# Minibinder variants against a transposase IS200-like domain-containing protein

The target was a transposase IS200-like domain-containing protein from Roseobacteraceae.

Target sequence: MRHASQQTPPACIFFFTVRLQDRRSDLLLREMNRLRNATRTALSAYPFQIDDIVVLPNTIHTIWTLPEGDAEVSRRWGLLKAQFSRGLPAPVHRHPASVRNGDKGIWQRGVWAHRLSDPDDIAAHRHMIYSAPVQAGLVTDPRQWPHTSLHRALRAGTWTMPRDNAAA

Starting binder: SLREKLRRLSNEELFEFLERVKEEVKKDPEVAEVVRRYERKQGPEFLMSFVVMAAYLFKQIDDEEEYEEEDLRLLKSFIRKVVDSR

Modelled complex:
């Protein structure tokens, strides 16, 4: 269907948010190994690079770089979500019809996706990802949250903590 | 434009602006109710996400089906008022 003369820029960079249906759940933290395995499966099927990520109890915010000319977001997340859900029990609140149809209702439908187009946009979204545990009220300093790519970025020198995070 | 004003801010200034927005939300019951609905749906970090989007995606926000048109108009008008206030 897509015309072969697509003149897209080199790599497609996306910011994503995905959420569990149960907004009070901590399932992502309890099943971190399952999440890693699901991600590995998605990577094997459809290559991408995880540039930045934070895993909250029931939400993931992440920046991915997709291969040049590839903007297949839905298949990547669909596979990842399906693999994560496989083997997990259906939530207690789910309708019996949803269980019979194989839809466990673990994830909210869809993926919030925003294509990032310039360095300032990318930097703002990186800052957002690293700030998310503080903004969510989980910790008071982003460095206190373990499930984040922030620690790698600090070690690599690709991110520096803003001074206003210091105790005044 | 609102987008231009927000994009002139450094990232630190943008997140300082976010704190002003949070303070102003508390003063406007109608806006506070809309914010609470999206926080329940998207998470407590919703307002940060929206402010960052307003800086970089203002036109794309208009096309997002995730937001109801009335809510979007209210939030955009509100953020504009905060940015224009002294």

All structures and binding outcomes here were computed predictions, not measurements.

## R7P and L18V

Modeling suggested that, with R7P and L18V, the binder retained about its starting affinity. In helix 1, Arg7 had formed a salt bridge with the target's Asp118, whereas Pro7 made no steady contact. Position 18, in helix 2, only grazed the target's Gln135 as either leucine or valine.

The binder's Asn11 also left target Ala124, but its Glu19 gained a hydrogen bond to target Gln135 and its Glu64 settled against target His114. These gains may have offset the losses. The starting design remained the current lead.

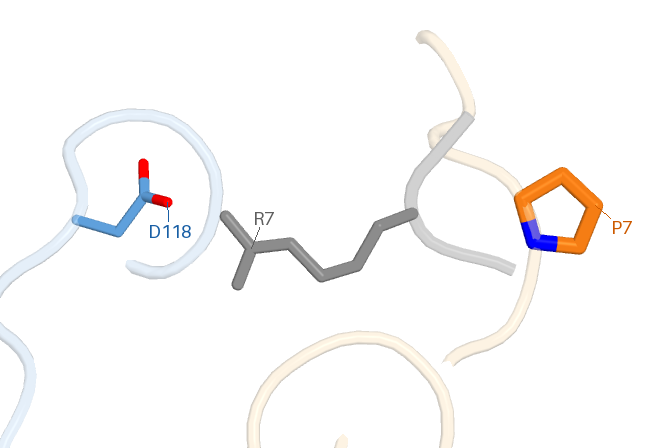
R7P beside target Asp118, with the old side chain in gray, the new one in orange and the target in blue. The close-ups each come from a single predicted structure, whose polar contacts are dashed; a bond that most other predictions lack is treated as absent in the text.

## K41E

Adding K41E to the binder was expected to make binding weaker. Lys41, in helix 3, had lightly touched the target's Arg19, Arg23 and Gln108. A glutamate near arginines might seem favorable, but the variant could not be placed reliably on the target, and the contacts did not explain why.

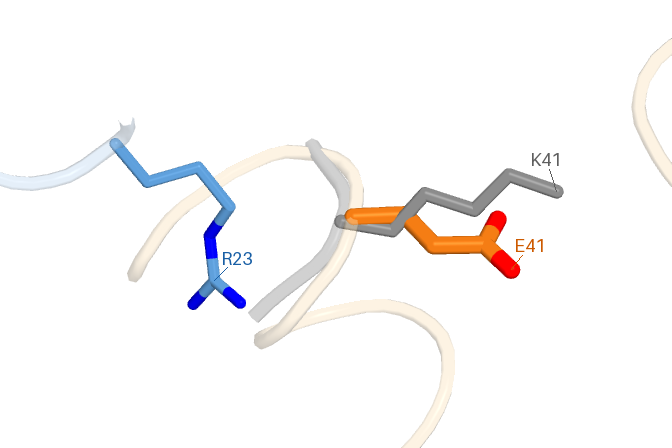
K41E with target Arg23.

## Q60W

Under Q60W, the interface was predicted to become weaker. Gln60, on the binder's strand, had brushed the target's Ala113 and His114, and no dependable binding arrangement emerged with tryptophan. The bulky ring may have been hard to fit where the strand met the target.

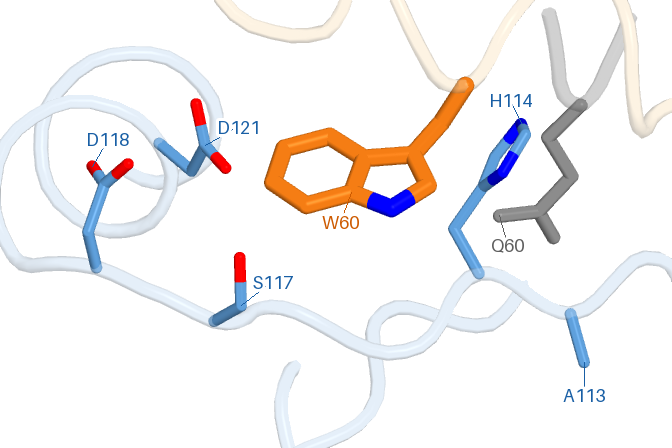
Q60W with target Ala113, His114, Ser117, Asp118 and Asp121.

## F15L

When F15L was applied, modeled binding weakened. Phe15, in helix 2, had rested against the target's His127 and Met128, while the leucine variant's placement was uncertain. Leucine is also hydrophobic, so this patch probably needed the size or flat face of the aromatic ring.

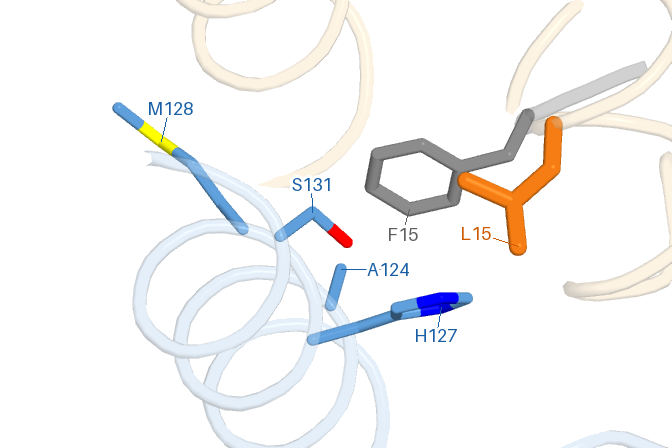
F15L, laid onto the earlier design's pose, with target Ala124, His127, Met128 and Ser131.

## R7E

Modeling suggested that, upon R7E, the binder lost affinity for the target. The mutation replaced the salt-bridge partner of target Asp118 with a like charge, and no convincing complex resulted. Since proline had been tolerated here, albeit alongside L18V, repulsion was a likelier cause than loss of the bridge alone.

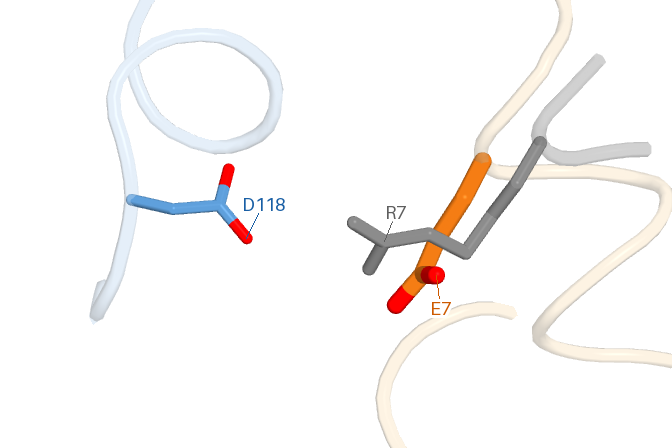
R7E with target Asp118.

## F15R and Y56E

Adding F15R and Y56E together was predicted to weaken binding. The binder gave up the Phe15 ring that lay on target His127 and Met128, along with the Tyr56 ring in helix 4 that lay on target Asp120, Asp121 and Ala124. The variant had no well-defined position on the target. Burying a charge at position 15 or bringing one near the aspartates could each have been costly, but their effects could not be separated.

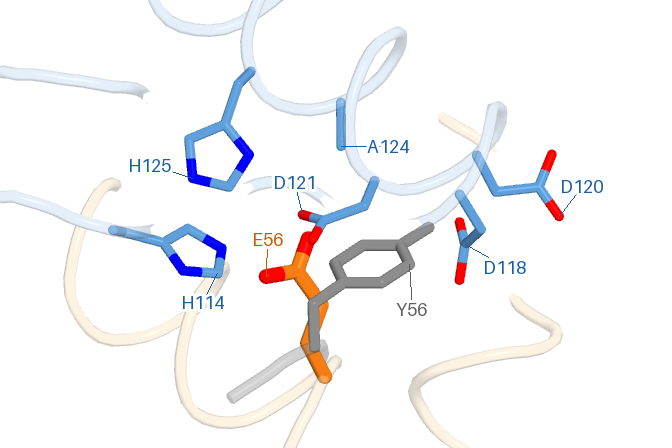
Y56E, with the variant laid onto the earlier design's pose, among target residues including Asp120, Asp121 and Ala124.

## Y56N

Under Y56N, the computed interface became weaker. The packing of binder Tyr56 against the target helix again gave way to an uncertain complex. Asparagine is uncharged, which suggested that losing the large ring was harmful even without repulsion. The starting design was still the current lead.

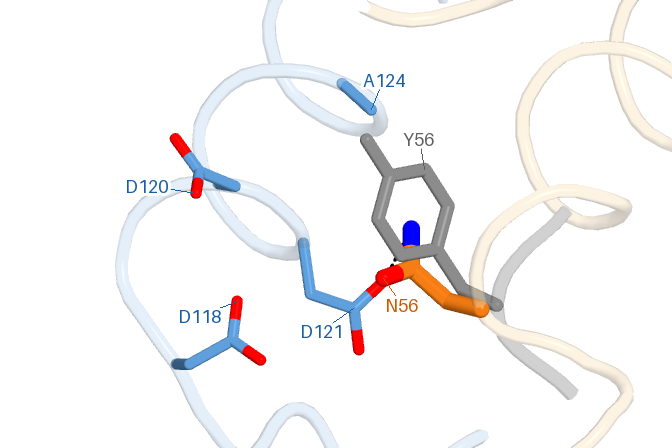
Y56N with target Asp118, Asp120, Asp121 and Ala124.

## L57G

When L57G was applied, predicted binding strengthened greatly. Leu57, in the loop after helix 4, had leaned on the target's His114, which Gly57 only skimmed. Elsewhere, the binder's Asn11 moved from target Ala124 to pack against and hydrogen-bond with target His127, and its Glu19 gained a hydrogen bond to target Gln135.

Glycine takes little room and permits backbone angles that other residues disfavor. It may have relieved crowding or loop strain, letting helix 2 seat better. This variant became the current lead.

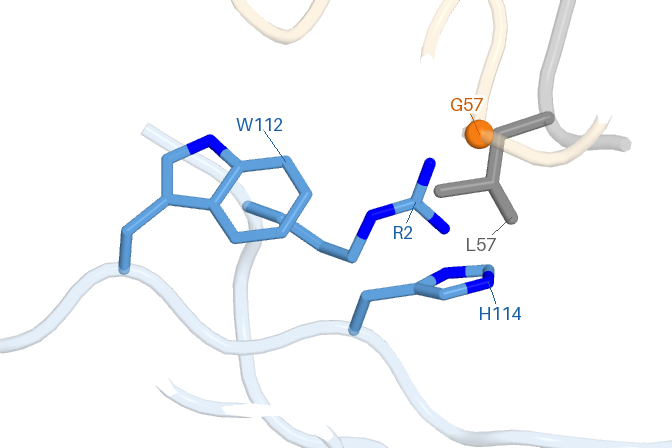
L57G with target Arg2, Trp112 and His114.

## N11V and D63G

Modeling suggested that, with N11V and D63G, the binder gained affinity. In helix 2, Val11 gave up the asparagine's hydrogen bond to target His127 but still packed against that residue, and also reached target Ala123 and Ala124. A small nonpolar side chain is a natural match for alanine methyl groups. Binder loop position 63 had no lasting target contact before or after.

The binder's Lys59 also came to rest on target His114, while its Met53 left target Trp112. The valine offered the more direct explanation, but neither mutation was tested alone. Both were carried forward in the current lead.

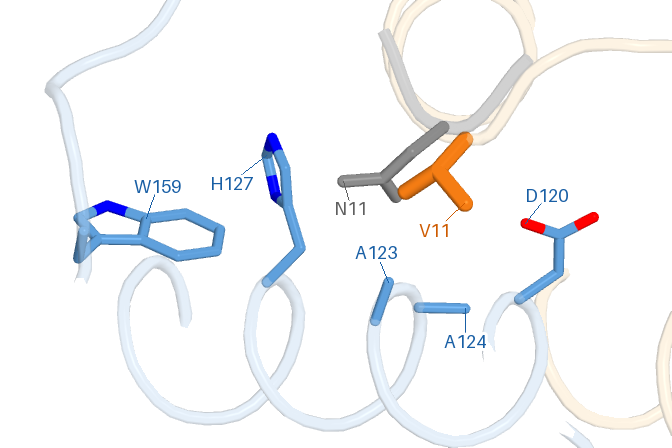
N11V with target Asp120, Ala123, Ala124, His127 and Trp159.

## E45L

Adding E45L was expected to make binding far weaker. Glu45, in the loop before helix 4, had hydrogen-bonded to the target's His61 and packed against its His61, Gln135 and Ala136. Leucine still fitted against target His61, Ala132 and Gln135 but could not form the bond.

The binder also lost its Glu19 hydrogen bond to target Gln135, its Gln42 packing with target Arg19 and its Met48 packing with target Ala132. The site appeared to need a polar partner for the histidine, and the mutation was not kept.

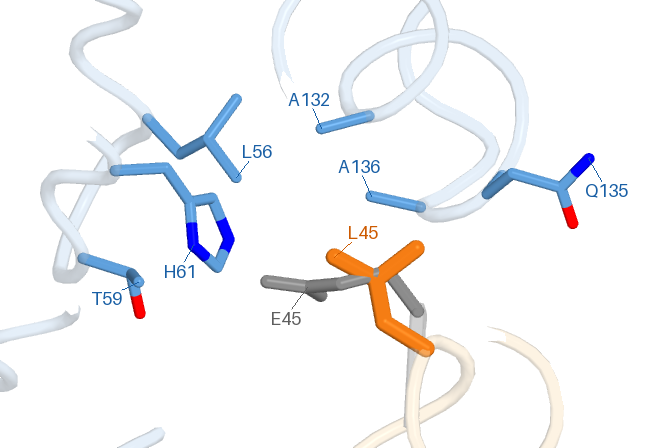
E45L with target Leu56, Thr59, His61, Ala132, Gln135 and Ala136.

## M48S

Under M48S, the interface was predicted to weaken. Met48, in helix 4, had nestled against the target's Met128, Ala132 and Gln135. With serine the binder shifted, and the new residue made only glancing contact with target His114. Binder Val52 picked up target Ala124, but binder Lys59 and Glu66 lost their packing with target His114 and Trp112, respectively. The long nonpolar methionine probably helped hold the binder in register, and it stayed in the current lead.

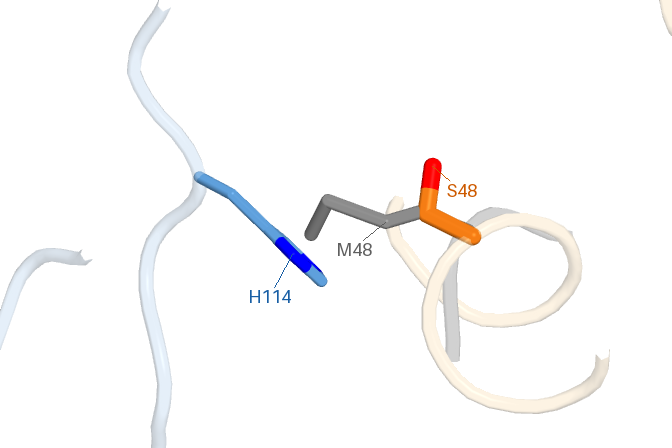
M48S with target His114, the old binder laid onto the new pose.

## F58G

When F58G was applied, modeled binding strengthened. Phe58, in the loop next to binder Gly57, had made no steady target contact, whereas Gly58 lightly touched the target's Trp112, Ala113 and His114. The binder gained a backbone hydrogen bond between its Lys41 and target Gln108, and a hydrogen bond between its Gln42 and target Arg19. Its Met53 returned to target Trp112, although its Lys59 no longer lay against target His114.

As at position 57, the benefit seemed indirect, with a smaller, more flexible loop perhaps letting other residues fit better. This variant became the current lead.

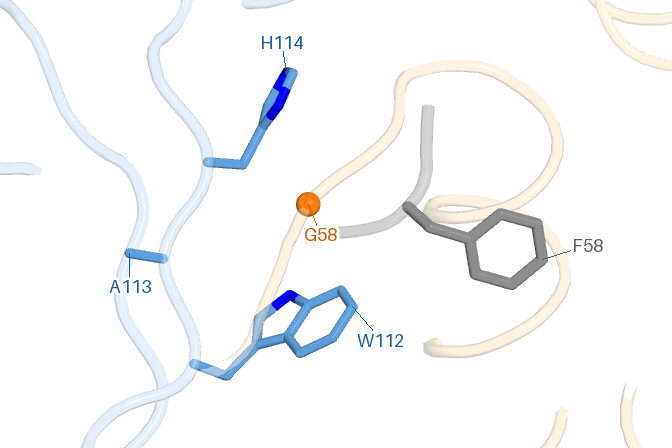
F58G with target Trp112, Ala113 and His114.

## K22G and E66R

Modeling suggested that, upon K22G and E66R, the binder kept roughly the same affinity. In helix 2, Gly22 lost the lysine's hydrogen bond to target Gln135. At binder loop position 66, arginine replaced the salt bridge to target Arg19 with a nearby like charge, but still lay against target Trp112.

The binder's Glu19 and Gln42 lost hydrogen bonds to target Gln135 and Arg19, respectively, and its Glu45 left target Ala136. New packing of binder Met48 with target Ser131, and of binder Gln60 with target Trp112, may have compensated. Neither mutation was carried forward.

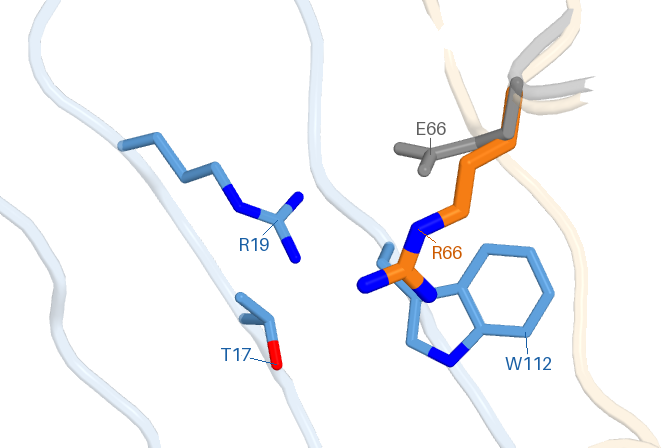
E66R with target Thr17, Arg19 and Trp112.

## I61L

Adding I61L was predicted to make little difference to binding. On the binder's strand, both residues formed a backbone-to-backbone hydrogen bond with target Val111 and packed against target Val111 and Ala113. Leucine also reached target Val73, and binder Gln60 met target Trp112, without evident benefit. Either aliphatic side chain seemed adequate, and the current lead kept isoleucine.

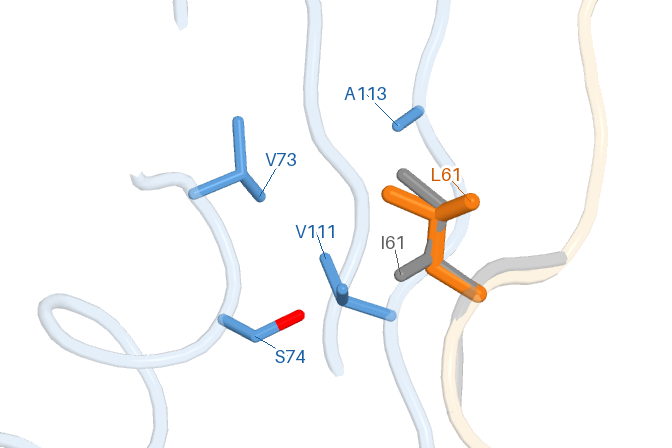
I61L with target Val73, Ser74, Val111 and Ala113.

## K22H and E66F

Under K22H and E66F, the computed interface became neither clearly stronger nor weaker. Binder His22 preserved the hydrogen bond to target Gln135. Binder Phe66 could not form the glutamate's salt bridge, but packed against target Arg19 and Trp112, both plausible partners for an aromatic ring.

The contacts gained and lost elsewhere matched those seen with K22G and E66R. Together, the two variants suggested that the salt bridge was dispensable. The current lead was unchanged.

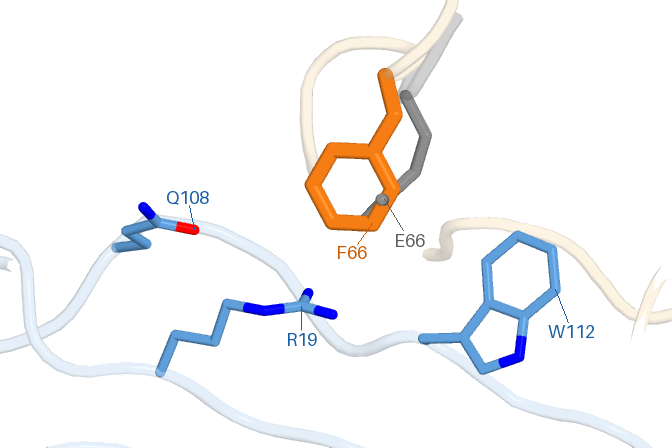
E66F with target Arg19, Gln108 and Trp112.

## N11V, L57G, F58G and D63G together

The best design carried N11V, L57G, F58G and D63G. It was predicted to bind far better than the start, and its interface was modeled with confidence.

Final binder: SLREKLRRLSVEELFEFLERVKEEVKKDPEVAEVVRRYERKQGPEFLMSFVVMAAYGGKQIDGEEEYEEEDLRLLKSFIRKVVDSR

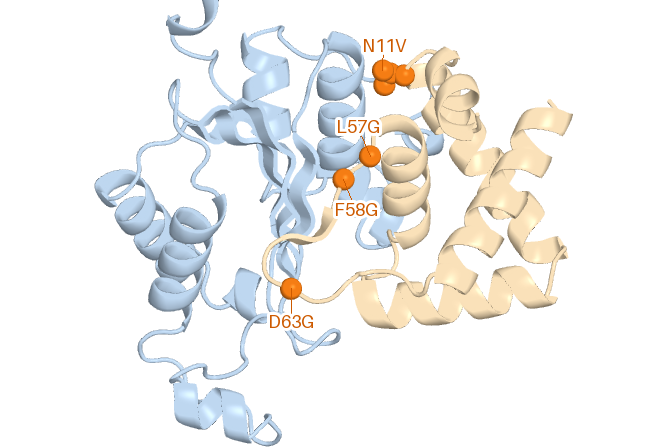
The whole final complex, with the target in pale blue, the binder in pale orange and the side chains that differ from the start as orange spheres.

## What the predictions favored

The predictions favored nonpolar packing along the target's largely helical stretch from Asp120 to Ala136. On the binder, this meant aromatic rings at 15 and 56, a long hydrophobic side chain at 48, and possibly valine at 11, which was tested only with D63G. They strongly preferred binder Glu45 to leucine, probably for its hydrogen bond to target His61.

Glycine was favored at binder positions 57 and 58, just ahead of the strand whose Lys59 and Ile61 paired with the backbone of target Ala113 and Val111. Isoleucine or leucine served at 61. Binder positions 22 and 66 tolerated varied side chains in paired mutations, with every residue tried at 66 packing against target Trp112.

The binder changes to avoid, by these predictions, were smaller or charged replacements for the rings at 15 and 56, serine at 48, leucine at 45, glutamate at 7 or 41, tryptophan at 60, and bulky side chains at 57 and 58.